Client: My target is a putative esterase: MDDSVQLVLDTMIKGKWKTPAANLIGFKLVEYGEGKAIFKMKVDERHHNPMGSVHGGILCDITDAAMGIAMITTLNKNENFTTINLQINYLRGIKEAELIAEGVVIKRGTNIGYVECNLKDSNDELIAVAQSTCMVIRDKK

My starting design is an 81-residue minibinder: DDERVLRALRAALEALERLEEADSPDDEEAREEFEEALQEAADVIYGSSPGGLAKLERIASILGIISPEAGDEVRRAIRRL

Backbone model:
């Protein structure tokens, strides 16, 4: 992993994010390394859909972030990636919780990465599961 | 990585941390400090190797995950190159 990328990720773990966008979307990188990333996010009524539950798009965003950073930790200096498939299954509705998203690269082939994410609350209850297929892109020098 | 690149990037990230820790999101001095440090880092990274632009775009995407504003500012700095 590139030293510049590691410096950015370390900064993301350390920082306290107070901007209005960070407050609403609000997920924080907690840990990364070797095909894994963990994000946390507190959700409450600010994130509700009209039905009174946390909007599925919010859950999709945090799981996509966790899988994306997990994938980034597997990339060489000349590699990037793009997501070609993302799927999420919403297993439990929630109104207020601290969410924990753990993204894990299941397989990193030469050109394809397969990544999964479990989204849980602070009681270890499974809120959603996601998977992503990523295509490795190699930069010309 | 070039030590010049890492020093410049660290300075911009430290300025970002100060901006994000500010009591007011409208702290113009902290925002200007970040924007200036970021433009300096972008200039250094862009000039460091043929892959500098791609590296800046990756940094923008990563920062944008937790701070969309910071990611946008990196992309603005890229446009000024």
């Amino acid at each position: 992993m590139d030293d510049s990328v590691q410096l950015v990720l370390d900064t993301m773990i350390k920082g306290k994010w107070k901007t209005p966008a960070a407050n609403l979307i609000g997920f924080k990188l907690v840990e990364y390394g070797e095909g894994k990333a963990i994000f946390k996010m507190k959700v409450d009524e600010r994130h509700h859909n009209p039905m009174g539950s946390v909007h599925g798009g919010i859950l999709c965003d945090i799981t996509d972030a966790a899988m994306g950073i997990a994938m980034i930790t597997t990339l060489n200096k000349n590699e990037n990636f793009t997501t070609i498939n993302l799927q999420i299954n919403y297993l439990r509705g929630i109104k207020e919780a601290e969410l924990i998203a753990e993204g894990v690269v299941i397989k990193r082939g030469t050109n394809i990465g397969y990544v999964e994410c479990n989204l849980k609350d602070s009681n270890d209850e499974l809120i959603a599961v996601a998977q992503s297929t990523c295509m490795v892109i190699r930069d010309k020098k | 990585d070039d030590e010049r690149v890492l020093r410049a990037l660290r300075a911009a990230l430290e300025a970002l941390e100060r901006l994000e820790e500010a009591d007011s999101p409208d702290d113009e001095e902290a925002r200007e400090e970040f924007e200036e440090a970021l433009q300096e880092a972008a200039d250094v990274i862009y000039g460091s190797s043929p892959g500098g632009l791609a590296k800046l775009e990756r940094i923008a995407s990563i920062l944008g995950i937790i701070s969309p504003e910071a990611g946008d500012e990196v992309r603005r700095a890229i446009r000024r190159l």

How does it sit?

Consultant: Every structure and binding effect here is a computational prediction, with no experiment behind it. The binder's first and third helices lie against a target helix running from D3 to M12. From the first, L6, L9 and L13 cover the target's D3, S4, L7, V8 and T11, while L16 and E20 meet its W17. From the third, I62, I65 and I66 reach a hydrophobic patch including the target's M12, F27, F39, I69 and I72.

Client: Can I order I66→P without worrying about losing binding?

Consultant: No, predicted binding drops sharply. I66 rests against the target's M12 and W17, whereas the mutant has no reliable docked position. Proline lacks a backbone NH and probably distorts the third helix.

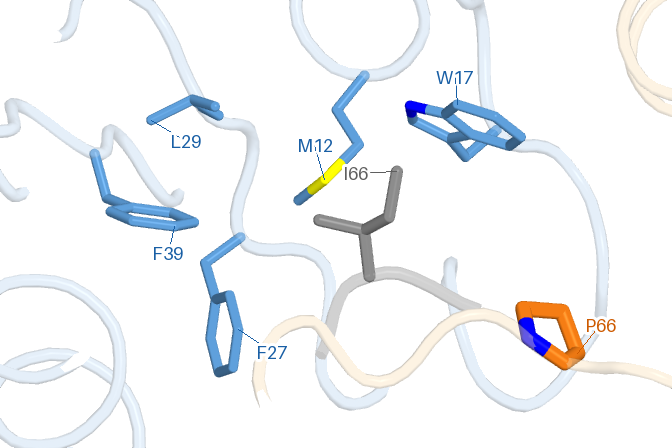
I66→P laid onto the starting pose near target M12, W17 and F39, with the old side chain gray, the new one orange and target residues blue. Each close-up shows one of several predicted models, with close polar atoms joined by dashes; the description keeps to bonds found in a majority of the models.

Client: Does D1→R, P25→L, K55→G and I66→F retain, exceed or fall short of the baseline's binding?

Consultant: It is predicted to fall short. R1 gives up D1's hydrogen bonds to the target's D3 and S4, and G55 loses the salt bridge to target D2. F66 trades W17 for the target's L29 and F39, while binder I59 and L63 leave target V8. Position 25 makes no lasting contact either way. No single change can be blamed.

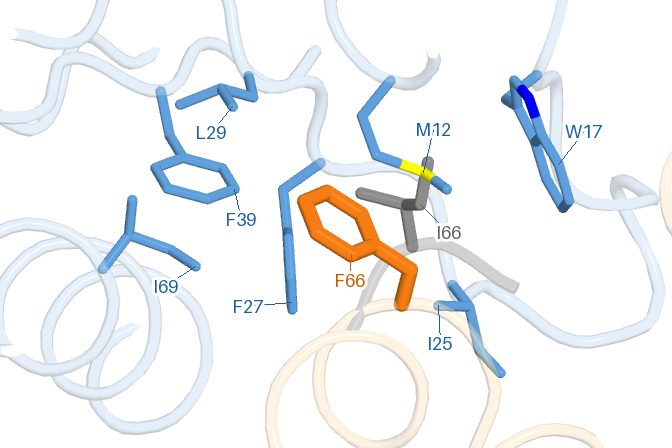
I66→F among target M12, W17, L29 and F39.

Client: Does combining D1→E, L9→W, I62→V and I66→L hurt binding?

Consultant: Yes, the prediction is weaker. W9 adds contact with the target's V8, but the smaller V62 loses V8 and M12, L66 exchanges W17 for F39, and E1 drops D1's hydrogen bonds. Thinner hydrophobic packing is one plausible cause.

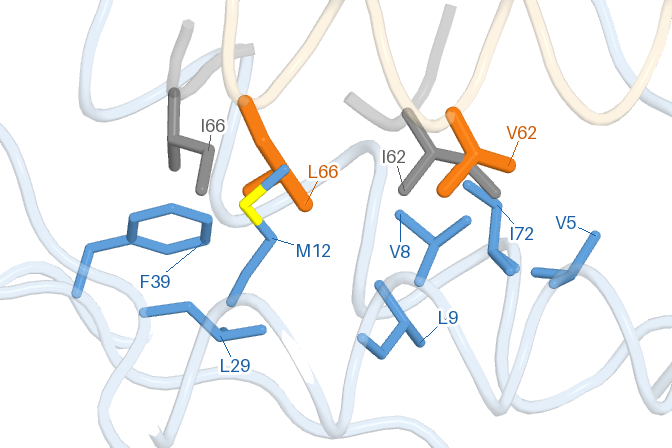
I62→V and I66→L near target V5, V8, M12, F39 and I72.

Client: Would you estimate that L13→F with E21→R improves, impairs or maintains binding?

Consultant: It likely impairs it severely. L13 spans the target's L7, V8 and T11, while F13 misses L7. Position 21 only grazes target K18 before and after. A rigid ring may fit poorly against this helix, and arginine may be unwelcome near lysine, but the two effects aren't separated.

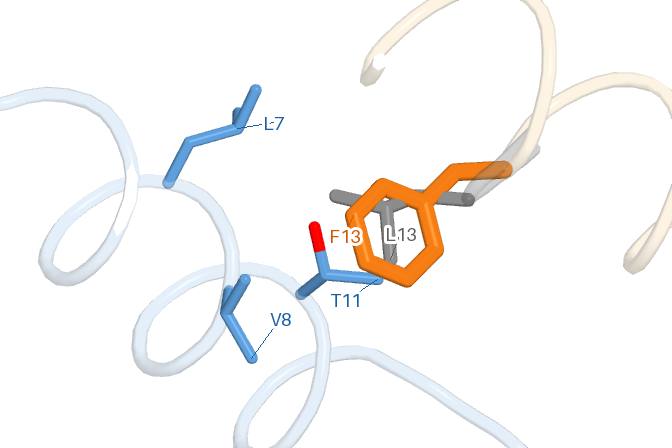
L13→F against target L7, V8 and T11.

Client: Does R10→L improve binding, or is it a liability?

Consultant: It's a major predicted liability, leaving no dependable pose. R10, in the first helix, only brushes the target's L7, so its contacts don't explain the loss.

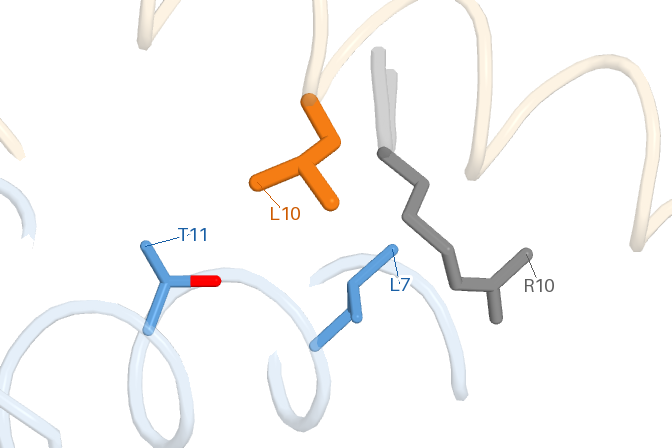
R10→L beside target L7 and T11.

Client: Can I safely order L6→I with L9→D?

Consultant: No, binding is expected to fall steeply, and the mutant finds no convincing placement. L6 normally lies on the target's D3, and L9 on its S4 and L7. Burying aspartate's charge there would be costly, though I6 may also contribute.

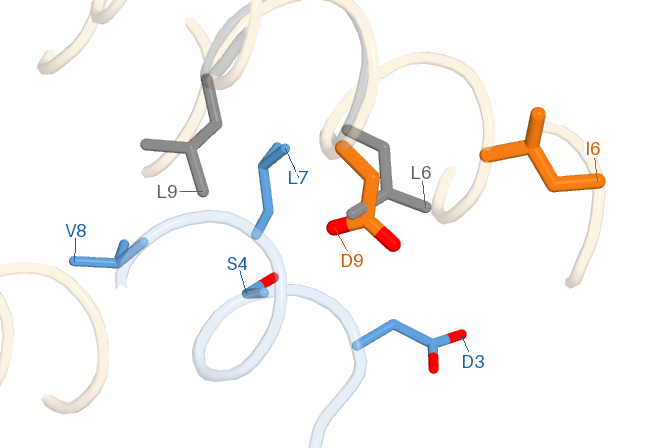
L6→I and L9→D laid onto the baseline pose near target D3, S4, L7 and V8.

Client: Does R58→K match, exceed or fall short of the baseline?

Consultant: It exceeds it in the prediction. Like arginine, this third-helix lysine touches the target's V5 and N80 and hydrogen-bonds to its E79 backbone. It adds a bond to the N76 backbone and takes over the salt bridge to target D2 from binder K55. Its compact charged tip probably fits the loop's carbonyls better. K58 joins the baseline.

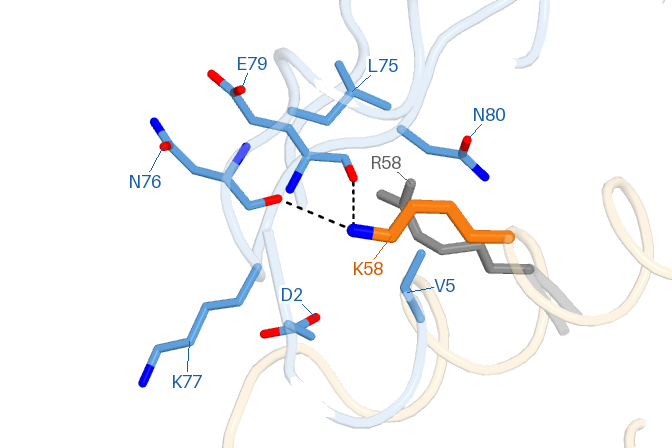
R58→K near target D2, V5, N76, E79 and N80.

Client: Does G51→F with G52→A hurt binding?

Consultant: No, it should help. G51, in the loop before the third helix, hardly reaches the target, whereas F51 lies against its K77, N78, K140 and K141. Lysine's long hydrocarbon stem can pack against a ring. Position 52 makes no lasting contact, though alanine may steady the helix, so credit goes to the pair. Both are carried forward.

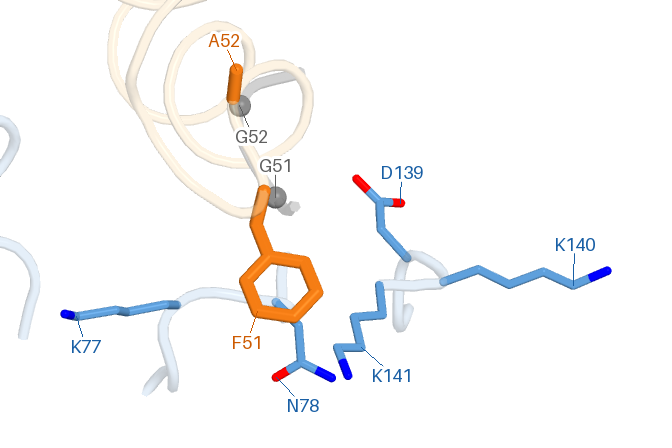
G51→F and G52→A near target K77, N78, D139, K140 and K141.

Client: What is your estimate for E21→N with I66→P?

Consultant: It likely impairs binding. N21 gains hydrogen bonds to the backbone of the target's K16 and K18, but P66 loses M12 and W17. The pose shifts, and binder F51 leaves its three lysines. Given its earlier effect alone, proline is the likelier cause.

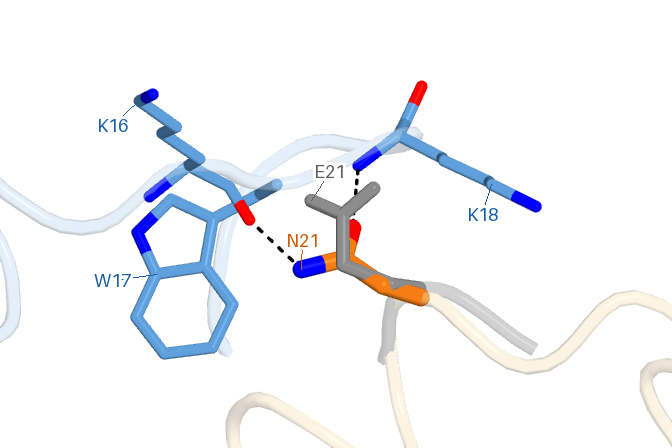
E21→N near target K16, W17 and K18, with the old binder laid onto the new pose.

Client: Is L6→K with I65→E an improvement or a liability?

Consultant: A severe liability, by prediction, with no trustworthy pose. L6 rests on the target's D3, and I65 sits among its M12, F27, F39, A65 and I69. Glutamate would have to shed water to enter that oily pocket, a likely penalty, although K6's share is unknown.

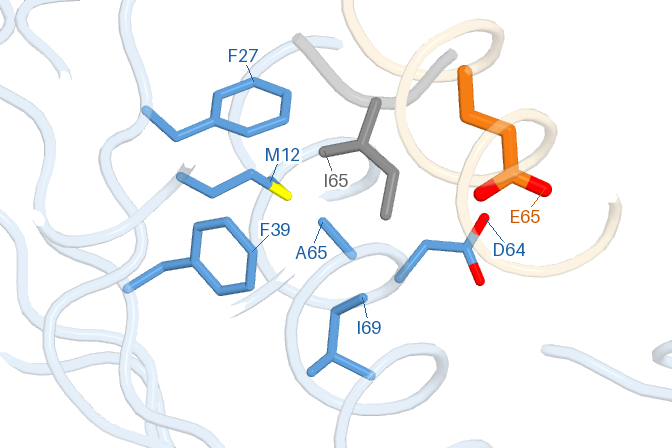
I65→E laid onto the baseline pose among target M12, F27, F39, A65 and I69.

Client: Can I order E40→R with I66→V and keep my binding?

Consultant: No, a large drop is predicted. Position 40, in the second helix, has no lasting target contact as either residue. V66 keeps the target's M12 but swaps W17 for F39, and binder L9 loses target L7 and V8. Every replacement so far at 66 gives up W17, suggesting isoleucine's shape matters, though R40 could act indirectly.

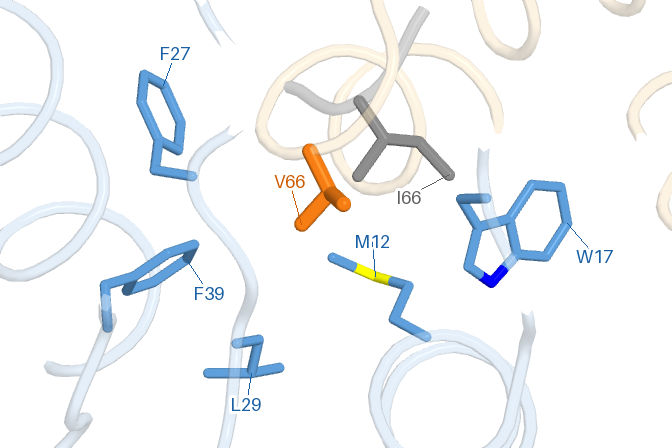
I66→V near target M12, W17 and F39.

Client: Does E21→N alone retain the baseline's binding, exceed it or fall short?

Consultant: It should retain it. E21, at the end of the first helix, merely skims the target's K16 and K18, while N21 hydrogen-bonds to their backbone. Such bonds may only replace bonds to water. The baseline stays, and this points further to proline as the problem in the earlier pairing.

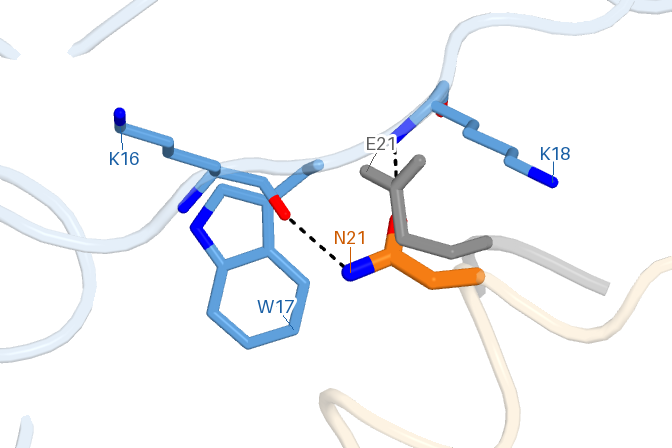
E21→N beside target K16, W17 and K18.

Client: Do V5→D, F51→L, E57→L and K58→R together hurt binding?

Consultant: Yes, badly, according to the prediction. The pose shifts. Binder D5, replacing a valine that hardly touches the target, forms a salt bridge to its K77, but L51 leaves the lysines that F51 covers. R58 abandons the target's 76–79 loop for I72 and F81, and L57 loses a faint touch on N80. Disturbing two loop contacts probably outweighs the new bridge.

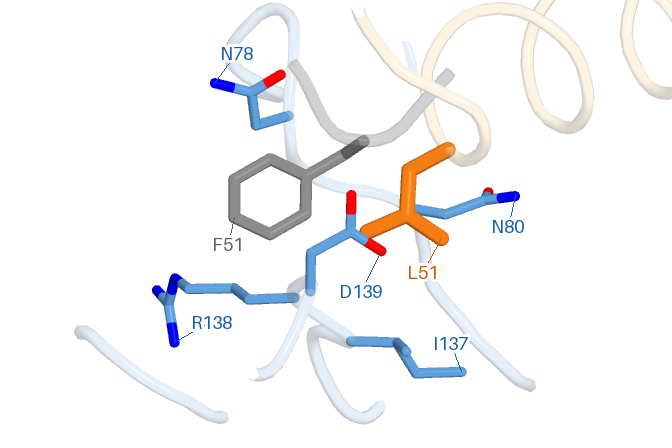
F51→L near target N78, R138 and D139, with the old binder laid onto the new pose.

Client: Would S61→Y improve, impair or maintain binding?

Consultant: It likely maintains it. S61, in the third helix, makes no lasting contact, while Y61 reaches the target's G68, I72 and F81. A ring suits that nonpolar surface, yet the added contact brings no clear predicted gain. The baseline is unchanged.

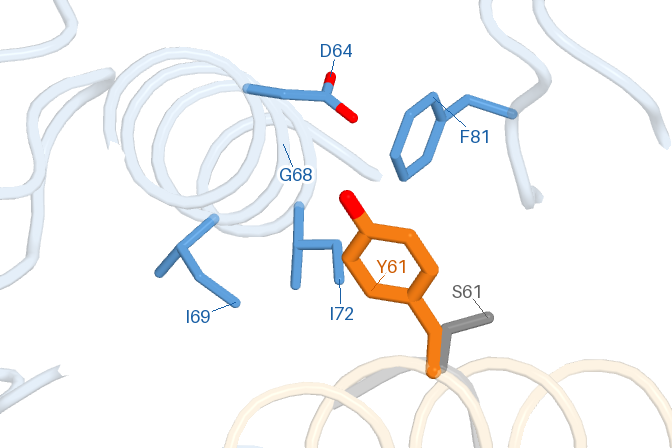
S61→Y near target G68, I72 and F81.

Client: Does the set L6→I, L16→F, E57→I and K58→D improve binding, or is it a liability?

Consultant: It's predicted to be a serious liability. I6 adds the target's S4 and F16 adds its M12, while I57 loses a slight contact with N80. D58 bonds to N80 but cannot donate lysine's hydrogen bonds to the loop carbonyls. The pose shifts and binder F51 leaves its lysines. I suspect the charge reversal, though it isn't isolated.

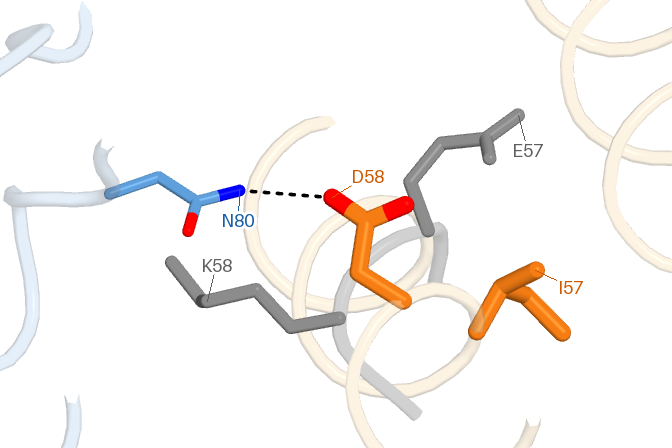
K58→D and E57→I near target N80, with the old binder laid onto the new pose.

Client: Can I order L13→Q with E21→Q without risking binding?

Consultant: No, expect a steep loss, with no credible pose. E21 has little target contact and tolerates asparagine, whereas L13 covers the target's L7, V8 and T11. A polar amide on that largely nonpolar surface is the likelier trouble.

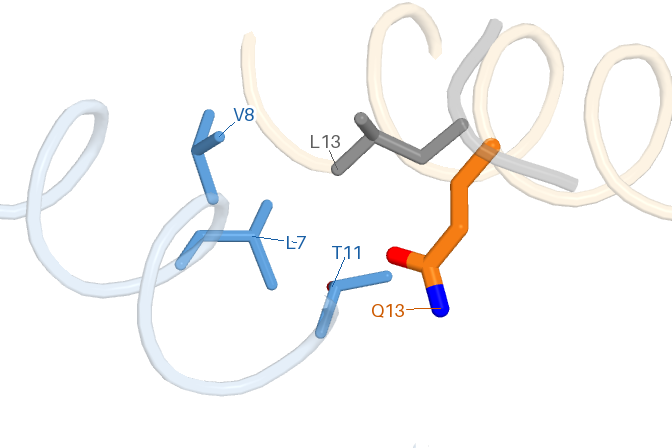
L13→Q laid onto the baseline pose near target L7, V8 and T11.

Client: Where does D2→R, E21→N, D26→N and S61→Y stand against the baseline?

Consultant: Its predicted binding exceeds it. Binder position 2 goes from no lasting contact to a salt bridge with target D3, though binder D1 loses its bonds to target S4. N21 bonds to the target's K16 and K18 backbone, Y61 covers its G68, I69, I72 and F81, and position 26 still makes no steady contact. N21 and Y61 are each neutral alone, so the gain may come from R2, N26 or the combination. All four are kept.

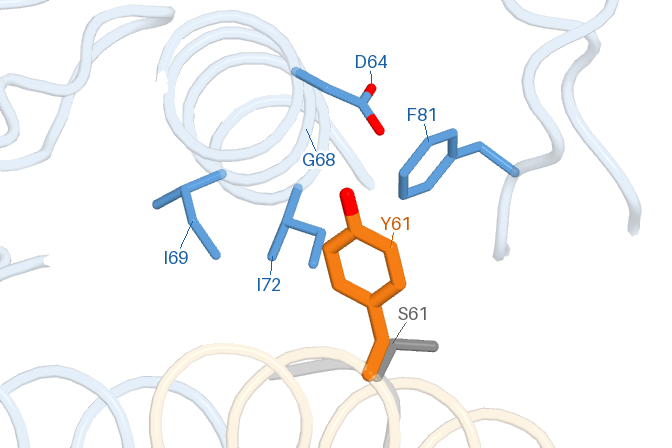
S61→Y among target G68, I69, I72 and F81.

Client: Which design is best overall?

Consultant: That one, with a confidently modelled interface and far better predicted binding than the start. It carries D2→R, E21→N, D26→N, G51→F, G52→A, R58→K and S61→Y: DRERVLRALRAALEALERLENADSPNDEEAREEFEEALQEAADVIYGSSPFALAKLEKIAYILGIISPEAGDEVRRAIRRL

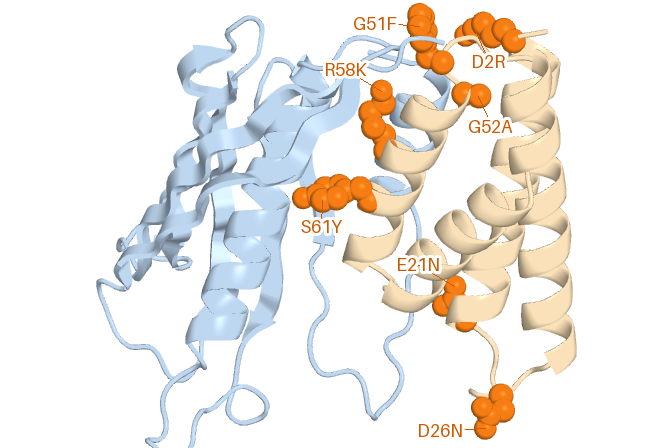
The final complex, with the target pale blue, the binder pale orange and side chains that differ from the start as orange spheres.

Client: What does this target want from a binder?

Consultant: The predictions favor an aliphatic core. Binder L9 and L13 cover the target's L7 and V8, I62 and I65 fill the patch around its M12, and I66 and L16 meet its W17. At the edges, they favor lysine at 58 for the target's 76–79 backbone, F51 paired with A52 for its lysine-rich loops, and arginine at 10, for unclear reasons. Positive residues at 2 and 55 complement the target's D3 and D2, while N21 and Y61 are supported as gains only in combination.

They disfavor proline at 66 and mutants that put charged or polar groups at 9, 13 or 65. Mutants that reshape 13, 62 or 66, or make 58 acidic, also fare worse, although that evidence comes from combined changes. An extra contact alone does not ensure better predicted binding.